# A helical minibinder against the sigma factor YlaC

The binder covered a broad, mostly helical surface of the RNA polymerase sigma factor YlaC from Planctomycetia, where hydrophobic patches lay among arginines and lysines. Every structure and binding effect described here was computed rather than measured.

Target sequence: MQTKPEGTSWVDWLDADHPEREQAVEELRAYLVRGLKAALASKGATAEFCEDIAQDSIIKILDKKDTFEGRSKFTTWAMSIAIRTGISAFRRRHFKDVSLDAVTEDGLKFDPADLTQGSPEDGLDREAILQKLQELIENELTEKQRTVVRALLGGMPVEEIASRTDSNRNAVYKLFHDARQRLKKGFLSANFSESDLMHAISS

Starting binder: NELEEFLEAFRDLFEEVIDAFDDDDDEEDFTETFNNTQDVAQFLWDAAKDDVGDDDDDEDEEVLGELFILIQLFLVYILIF

Here is the predicted structure of the unmutated complex.
């Protein structure tokens, strides 16, 4: 829950002429620090790093605030900018401590198979798309392609994948590219189109 | 409901992220952009789960399930198309 009064926009509160602008900036910064710590703690980011990224992100957010359309929480939009900034900076540091098996298990941890929310009538097209992807990854990729795809889906940076598979960055890029082409071919052969996915996302 | 606001924020983020992908990107640029996008998606998922953690509400569970599926479909779209 934000501390600003209901009906007061973040963009208005952050305006250069607003008398409480410095309070708004500080509250945004504190929010970003908390989110960055949450997002990057499992990847080894320090609190000092997260505070540095939050400060850099404030500059970007203030530059872009007039592009915010108000259809979502401003703080969610702002956090997306901060996370992208932090991840880019953090990846210039190498991840040496994380095992490949652990990263491939660290993807999205939510298991929809146990939820009643996935009933066939309510999510048929959506669940069919996801099931097809899993089938294609299991059945249509080479073993090396599957390893790279799963590591990337688990969030492992390319340099770390290359290091752990005794290869190089270009080999990882090529394996991922070739895997994507196989997955795309499989989707199209099963009559899933780009518009089908867009409809499932938009509905 | 606060989870419905996460759904709207995700849809807005989806549009911004789609614009970051360029059909002319080489294999390196695409892979790095995809990896960044995955980390943002994970953050949104974790934040939404934190918002639900204090409630045992059937409506929250339904919306959280929908957010998970939308995130997965978004990643499939980026991966494939």
């Amino acid at each position: 829950m934000q501390t600003k009064p209901e009906g007061t926009s973040w963009v208005d509160w952050l305006d250069a002429d607003h008398p409480e602008r410095e309070q708004a900036v500080e509250e945004l910064r504190a929010y970003l620090v908390r989110g960055l710590k949450a997002a990057l703690a499992s990847k080894g980011a320090t609190a000092e790093f997260c505070e540095d990224i939050a400060q850099d992100s404030i500059i970007k957010i203030l530059d872009k605030k007039d592009t915010f359309e108000g259809r979502s929480k401003f703080t969610t939009w702002a956090m997306s900018i901060a996370i992208r900034t932090g991840i880019s900076a953090f990846r210039r540091r190498h991840f040496k401590d994380v095992s490949l098996d652990a990263v491939t298990e660290d993807g999205l941890k939510f298991d929809p198979a146990d939820l009643t929310q996935g009933s066939p009538e309510d999510g048929l097209d959506r669940e069919a798309i996801l099931q097809k992807l899993q089938e294609l990854i299991e059945n249509e990729l080479t073993e090396k392609q599957r390893t790279v795809v799963r590591a990337l889906l688990g969030g492992m940076p390319v340099e770390e994948i290359a290091s752990r598979t005794d290869s190089n960055r270009n080999a990882v890029y090529k394996l991922f590219h070739d895997a994507r082409q196989r997955l795309k071919k499989g989707f199209l052969s099963a009559n899933f189109s780009e518009s089908d996915l867009m409809h499932a996302i938009s509905s | 409901n606060e989870l419905e606001e996460f759904l709207e924020a995700f849809r807005d983020l989806f549009e911004e992220v789609i614009d970051a992908f360029d059909d002319d990107d080489d294999e390196e640029d695409f892979t790095e952009t995809f990896n960044n996008t995955q980390d943002v998606a994970q953050f949104l998922w974790d934040a939404a789960k934190d918002d639900v953690g204090d409630d045992d509400d059937d409506e929250d569970e339904e919306v959280l399930g929908e957010l998970f599926i939308l995130i997965q479909l978004f990643l499939v779209y980026i991966l494939i198309f």

The binder was acidic and had three helices. Helix 1 touched target Trp77, helix 2 ran from target Tyr173 and Phe176 across to Ile83, and helix 3 followed a largely nonpolar surface including target Leu130, Leu183 and Ile201. A script chose the substitutions, and each mutant was compared with its parent sequence, the best design up to that point.

## Glu5Asp/Glu28Asp/Glu62Ile

The Glu5Asp/Glu28Asp/Glu62Ile mutant was a poorer predicted binder and was dropped. On helix 2, the shorter Asp28 stayed against target Tyr173 but lost the salt bridge to Arg169. Binder Asp5 gained a bridge to target Lys73, while position 62 had no lasting contact in either form. With one ion pair traded for another, the contacts left the decline unexplained.

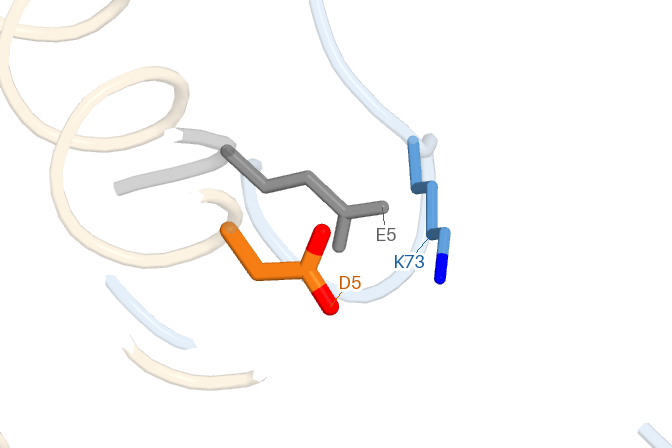
Glu5Asp beside target Lys73, with the old side chain in gray, the new one in orange and the target residue in blue. Each close-up shows one of several predicted models, with close polar atoms joined by dashes; the text follows the consensus of the predictions, so the two can differ.

## Asp12Ser/Leu44Thr/Glu62Tyr

Predicted binding was essentially unchanged by Asp12Ser/Leu44Thr/Glu62Tyr, so the parent sequence stood. Binder Asp12 had only grazed target Arg71 and Ser72, and serine gave up even that. Positions 44 and 62 made no persistent contact before or after, which probably explains why such different side chains were tolerated.

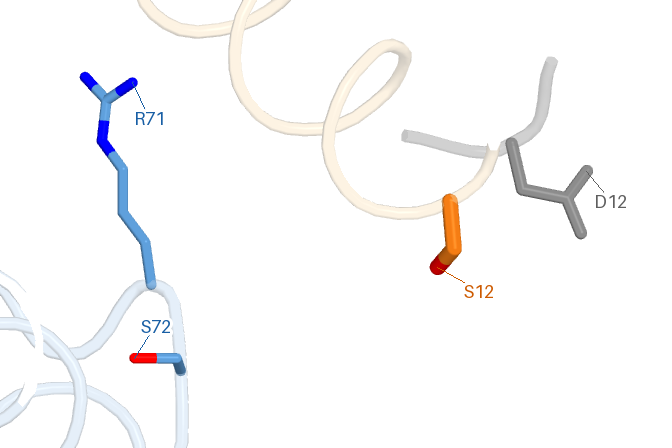
Asp12Ser with target Arg71 and Ser72.

## Glu27Arg/Gln42Leu/Phe81Tyr

Glu27Arg/Gln42Leu/Phe81Tyr was expected to reduce affinity and was discarded. The mutant could not be placed reliably on the target. In the parent sequence, Glu27 had rested against target Tyr173, Lys174 and His177, Gln42 against Leu108, and the terminal Phe81 among Lys184, Leu188 and Leu197. An arginine beside a lysine, or a hydroxyl among leucines, could each have been unfavorable.

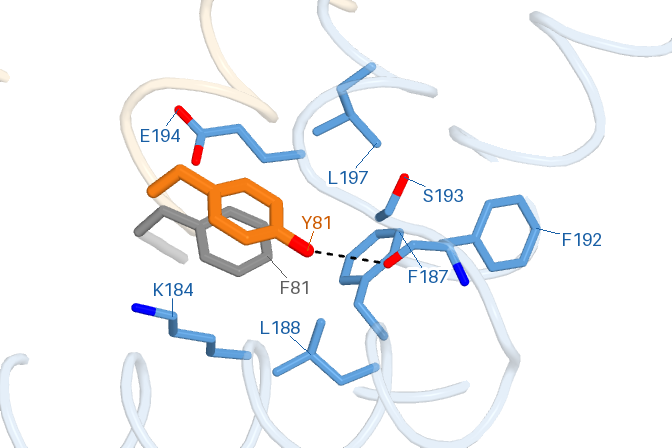
Phe81Tyr among target Lys184, Phe187, Leu188, Glu194 and Leu197.

## Glu8Leu/Leu73Phe/Leu75Gln

The modelled interface deteriorated with Glu8Leu/Leu73Phe/Leu75Gln, and the parent sequence was retained. Binder Phe73 kept the leucine's target neighbors, including Ile129, Leu130 and Ile201, while positions 8 and 75 remained without stable contacts. Farther along helix 3, however, Val76 lost its packing against target Phe187, as did Leu79 against Arg180. The bulkier ring may have disturbed the seating of this helix, and new salt bridges from helix 1 evidently did not compensate.

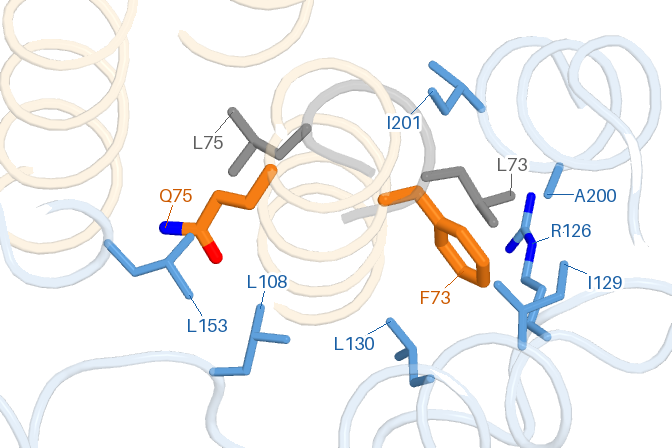
Leu73Phe and Leu75Gln with target Arg126, Ile129, Leu130, Ala200 and Ile201.

## Glu28Ala/Asp39Glu/Gln72Ala

Glu28Ala/Asp39Glu/Gln72Ala left predicted binding about the same and was not carried forward. Binder Ala28 gave up the bridge to target Arg169 but still touched Tyr173. Glu39 kept the bridge to target Arg91 and lost the one to Lys43, while Ala72 lay against target Phe110 and Leu130. Either the lost ion pairs mattered little, or added packing, such as binder Phe34 against target Leu152, offset them.

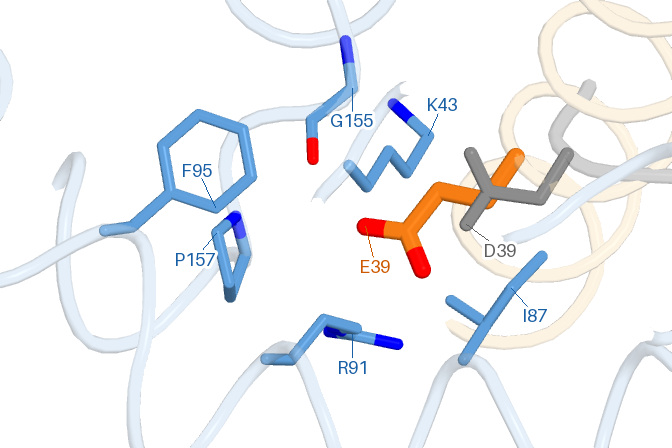
Asp39Glu with target Lys43, Ile87, Arg91 and Gly155.

## Ile80Leu

Ile80Leu gave a better predicted binder and became the parent sequence. At the end of helix 3, isoleucine had contacted target Leu183 and Lys184; leucine kept Leu183 and exchanged Lys184 for Phe187. Binder Phe81 also reached that ring, while Val76 withdrew from it. Moving the side-chain branch outward probably suited this hydrophobic patch, and leucine's greater preference for helices may have helped.

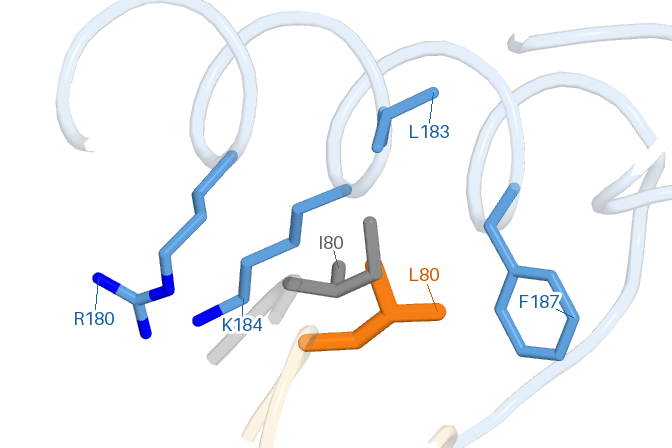
Ile80Leu with target Arg180, Leu183, Lys184 and Phe187.

## Phe34Arg/Asp46Arg/Glu66Gln

Predicted binding was sharply reduced by Phe34Arg/Asp46Arg/Glu66Gln, which was rejected. No trustworthy complex emerged, leaving only the old contacts to reason from. Binder Phe34 had covered target Leu153 and Phe176, Glu66 had paired with target Arg126, and Asp46 had no regular partner. Putting a charge on the nonpolar patch at position 34 seemed the likeliest cause, although that substitution was not tested alone.

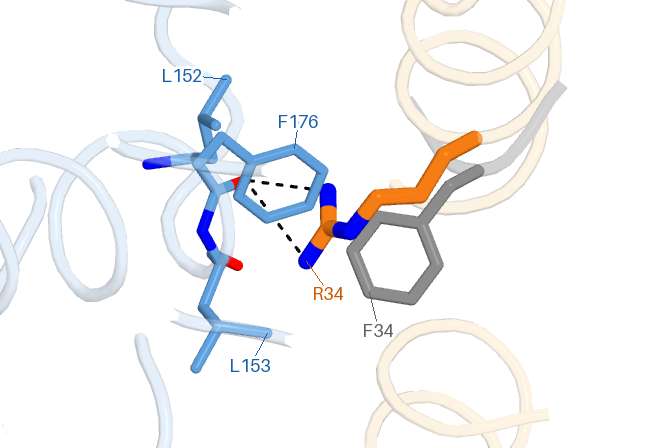
Phe34Arg with target Leu152, Leu153 and Phe176.

## Glu28Tyr/Ile69Glu/Leu73Glu

The Glu28Tyr/Ile69Glu/Leu73Glu mutant was a far poorer predicted binder and was set aside. Its position on the target was uncertain. Previously, binder Glu28 had leaned on target Tyr173 and Ile69 on Arg126, while Leu73 had nestled among target Ile129, Leu130, Leu197 and Ile201. Burying a carboxylate at position 73 would plausibly cost more than nearby target Arg126 could repay, though the other substitutions may have contributed.

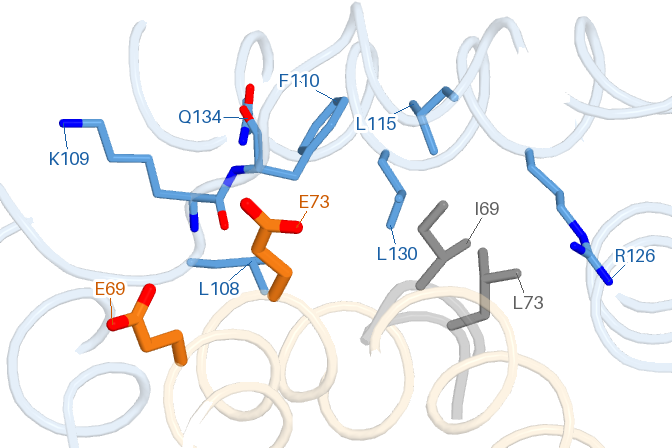
Leu73Glu and Ile69Glu laid onto the earlier design's pose, near target Phe110, Leu115, Arg126 and Leu130.

## Phe30His/Glu32Gln/Glu62Asp

With Phe30His/Glu32Gln/Glu62Asp, predicted binding was reduced, and the parent sequence stayed. Binder Phe30 had lain against target Phe176 and Arg180, and Glu32 had hydrogen-bonded to Tyr173. The mutant adopted a different pose, in which His30 and Gln32 merely brushed target Gly154 and position 62 still lacked a partner. Losing the phenyl packing, the hydrogen bond or both may have unseated helix 2.

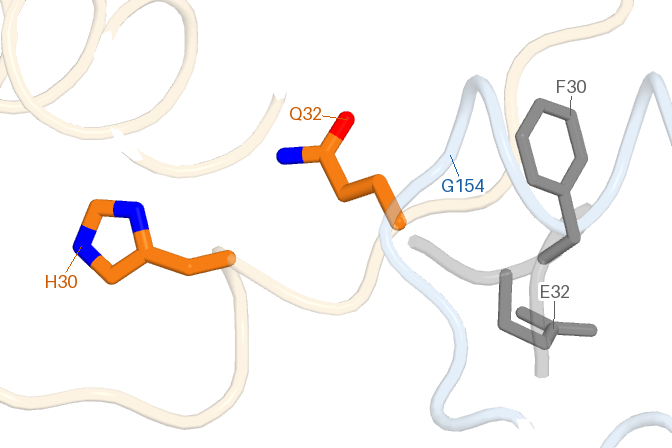
Phe30His and Glu32Gln near target Gly154, with the old binder laid onto the new pose.

## Arg11Glu/Glu66Leu/Val76Ala

Arg11Glu/Glu66Leu/Val76Ala was expected to enhance affinity, and all three substitutions were carried forward. Binder Val76 had touched target Leu133 and Leu197; the smaller alanine met Phe110 instead, and binder Leu80 now reached Leu133. Leu66 only skimmed target Arg126, so the former salt bridge appeared dispensable, and position 11 had no sustained contact either way. Helix 3 may have settled more comfortably, but no single substitution could be credited.

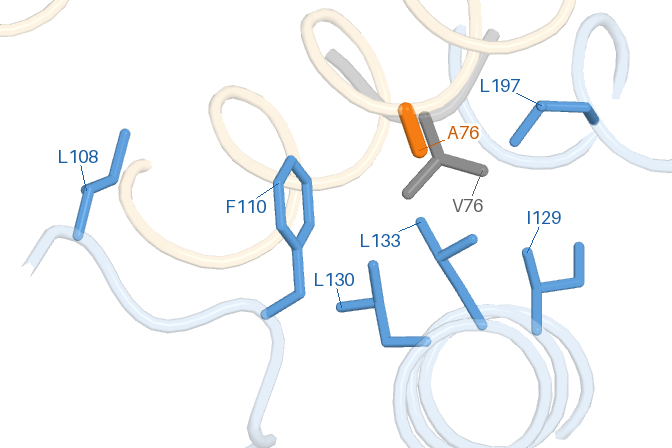
Val76Ala with target Phe110, Leu130, Leu133 and Leu197.

## Gly65Arg

The modelled interface deteriorated severely with Gly65Arg, which was not kept. The helix 3 glycine had made no consistent contact, whereas arginine met target Gln117. The pose shifted, and binder Phe14 on helix 1 lost its packing against target Met198 and Ile201. Accommodating a long, charged side chain apparently cost hydrophobic contacts elsewhere.

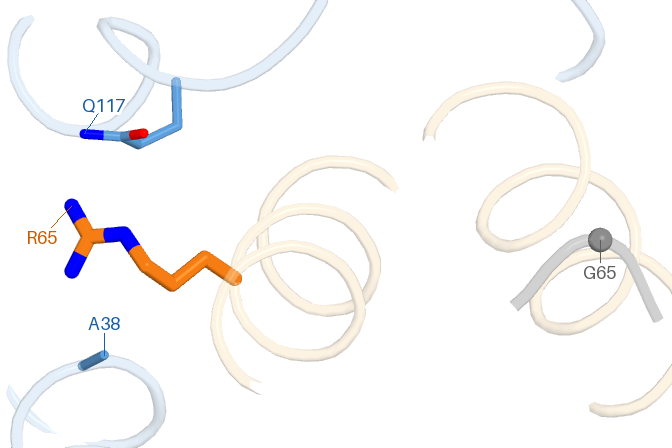
Gly65Arg near target Ala38 and Gln117, with the old binder laid onto the new pose.

## Gln72Leu

Gln72Leu made no appreciable difference to predicted binding, and glutamine was retained. Both side chains sat against target Phe110 and Leu130. Nearby, binder Ile69 gained target Leu115 while Ala76 lost Phe110. This helix 3 position seemed to gain little from extra hydrophobicity, consistent with the alanine tolerated there earlier.

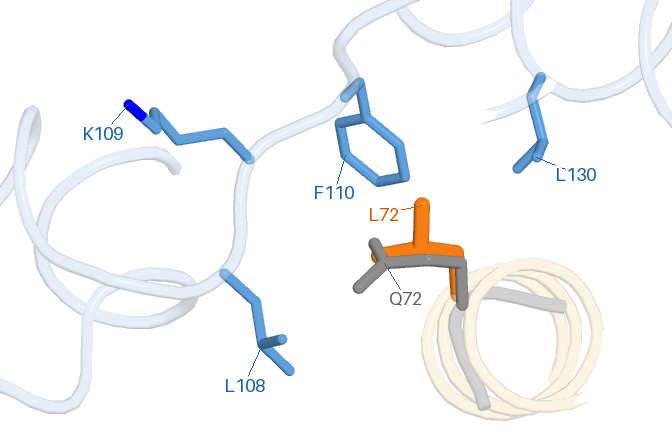
Gln72Leu with target Leu108, Lys109, Phe110 and Leu130.

## Thr31Phe/Leu70Lys/Phe74Leu

Predicted binding was improved by Thr31Phe/Leu70Lys/Phe74Leu, making this mutant the parent sequence. On helix 2, Phe31 kept threonine's contacts with target Leu152, Tyr173 and Phe176 and extended to Val158. Binder Lys70 replaced packing against target Ile201 with hydrogen bonds to the backbone of Ile201 and Ser203, despite approaching the positive Arg126. Position 74 remained at the fringe of target Ile201. Fuller coverage of the aromatic patch and the new hydrogen bonds were both plausible contributors, but their effects were not separated.

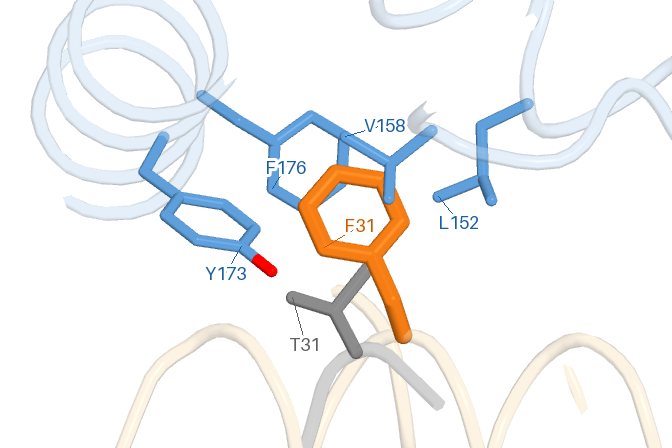
Thr31Phe with target Leu152, Val158, Tyr173 and Phe176.

## Ile69Thr

The Ile69Thr mutant was a comparable predicted binder and was not adopted. Isoleucine had spanned target Arg126, Glu127 and Leu130, whereas threonine touched only Arg126, and binder Ala76 regained target Phe110. The extra reach of isoleucine apparently added little, and a small, uncharged polar residue was acceptable here.

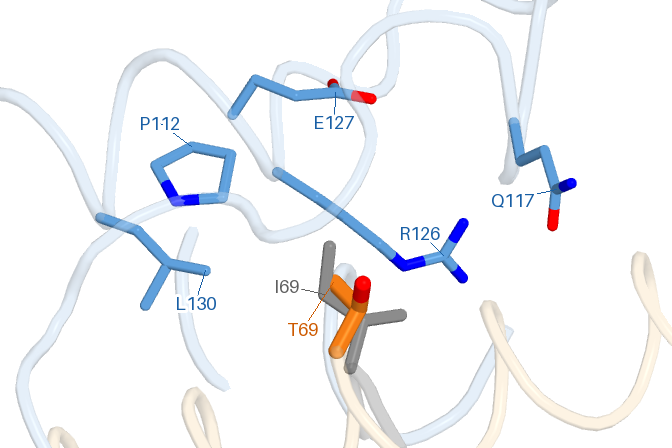
Ile69Thr with target Arg126, Glu127 and Leu130.

## Glu27Leu/Gln38Met/Asp39Asn

Glu27Leu/Gln38Met/Asp39Asn was expected to reduce affinity greatly and was dropped. Binder Glu27 had formed a hydrogen bond to target His177 and a salt bridge with Arg180, and Gln38 had hydrogen-bonded to the backbone of target Leu152 and Leu153. Leucine and methionine stayed in contact but made none of these bonds. Binder Asn39 settled against target Ile83 and Ile87, where aspartate had been only loosely engaged. The loss of polar anchors on helix 2 was a reasonable explanation, although helix 1 also lost contacts.

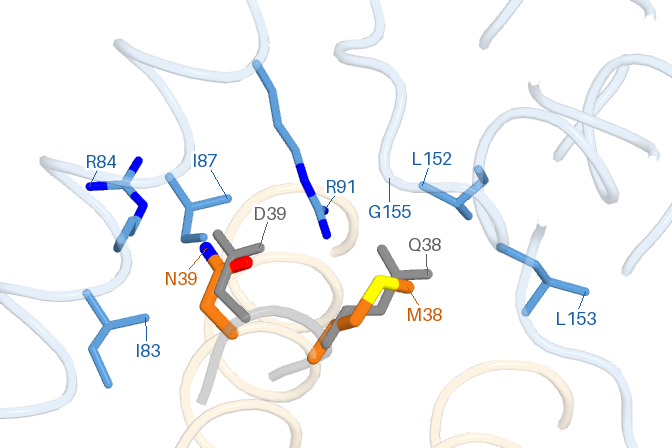
Gln38Met and Asp39Asn with target Ile83, Ile87, Arg91, Leu152 and Leu153.

## Leu66Pro

Leu66Pro produced a much poorer predicted binder, so leucine stayed. It had only glanced off target Gln117 and Arg126, and proline made no lasting contact, a small local change for so large an effect. More probably, proline, lacking a backbone amide hydrogen, distorted helix 3. Distant interactions disappeared too, including the bridge from binder Glu27 to target Arg180.

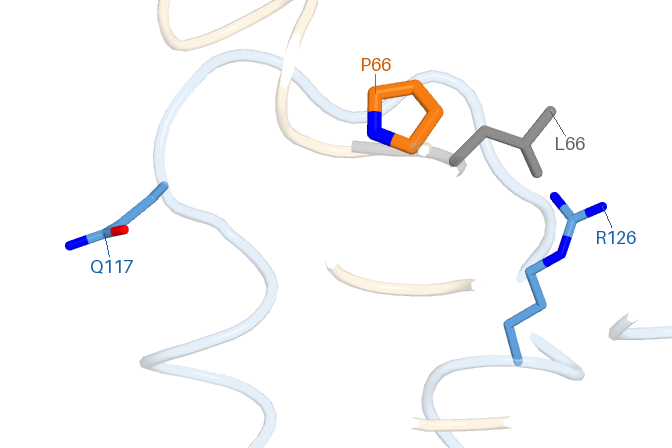
Leu66Pro with target Gln117 and Arg126.

## The final design and what the target favors

The best design carried Arg11Glu/Thr31Phe/Glu66Leu/Leu70Lys/Phe74Leu/Val76Ala/Ile80Leu. It was a far better predicted binder than the starting sequence, with a confidently modelled interface.

Final binder: NELEEFLEAFEDLFEEVIDAFDDDDDEEDFFETFNNTQDVAQFLWDAAKDDVGDDDDDEDEEVLGLLFIKIQLLLAYILLF

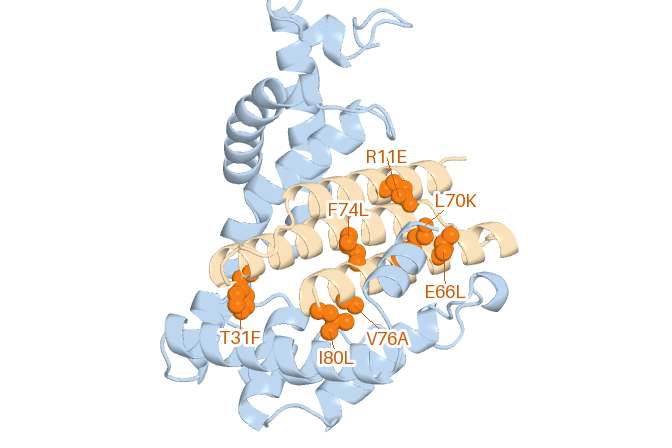
The whole final complex, with the target in pale blue, the binder in pale orange and side chains that differ from the start as orange spheres.

The predictions favored hydrophobic anchors on helices 2 and 3. Binder Phe30, Phe31 and Phe34 supplied aromatic rings to the patch around target Leu152, Tyr173 and Phe176, while Val40 and Phe43 covered target Ile83. Binder Leu73, Tyr77, Leu79, Leu80 and Phe81 lined the surface formed by target Leu130, Leu133, Leu183, Phe187 and Leu197, and Phe14 contributed from helix 1. Leucine in place of isoleucine at position 80 was the only gain isolated by a single substitution.

Around these anchors, the favored polar residues were Glu27, facing target His177 and Arg180, and Gln38 and Lys70, donating hydrogen bonds to the target backbone. A small side chain suited the final arrangement at binder position 76, while position 69 tolerated threonine and 72 tolerated leucine.

The predictions argued directly against arginine at binder position 65 and proline at 66. Less certainly, because the substitutions came in groups, they disfavored charged or more polar residues at 30, 34, 73 and 81, extra bulk at 73, arginine at 27, and nonpolar replacements for Glu27 and Gln38.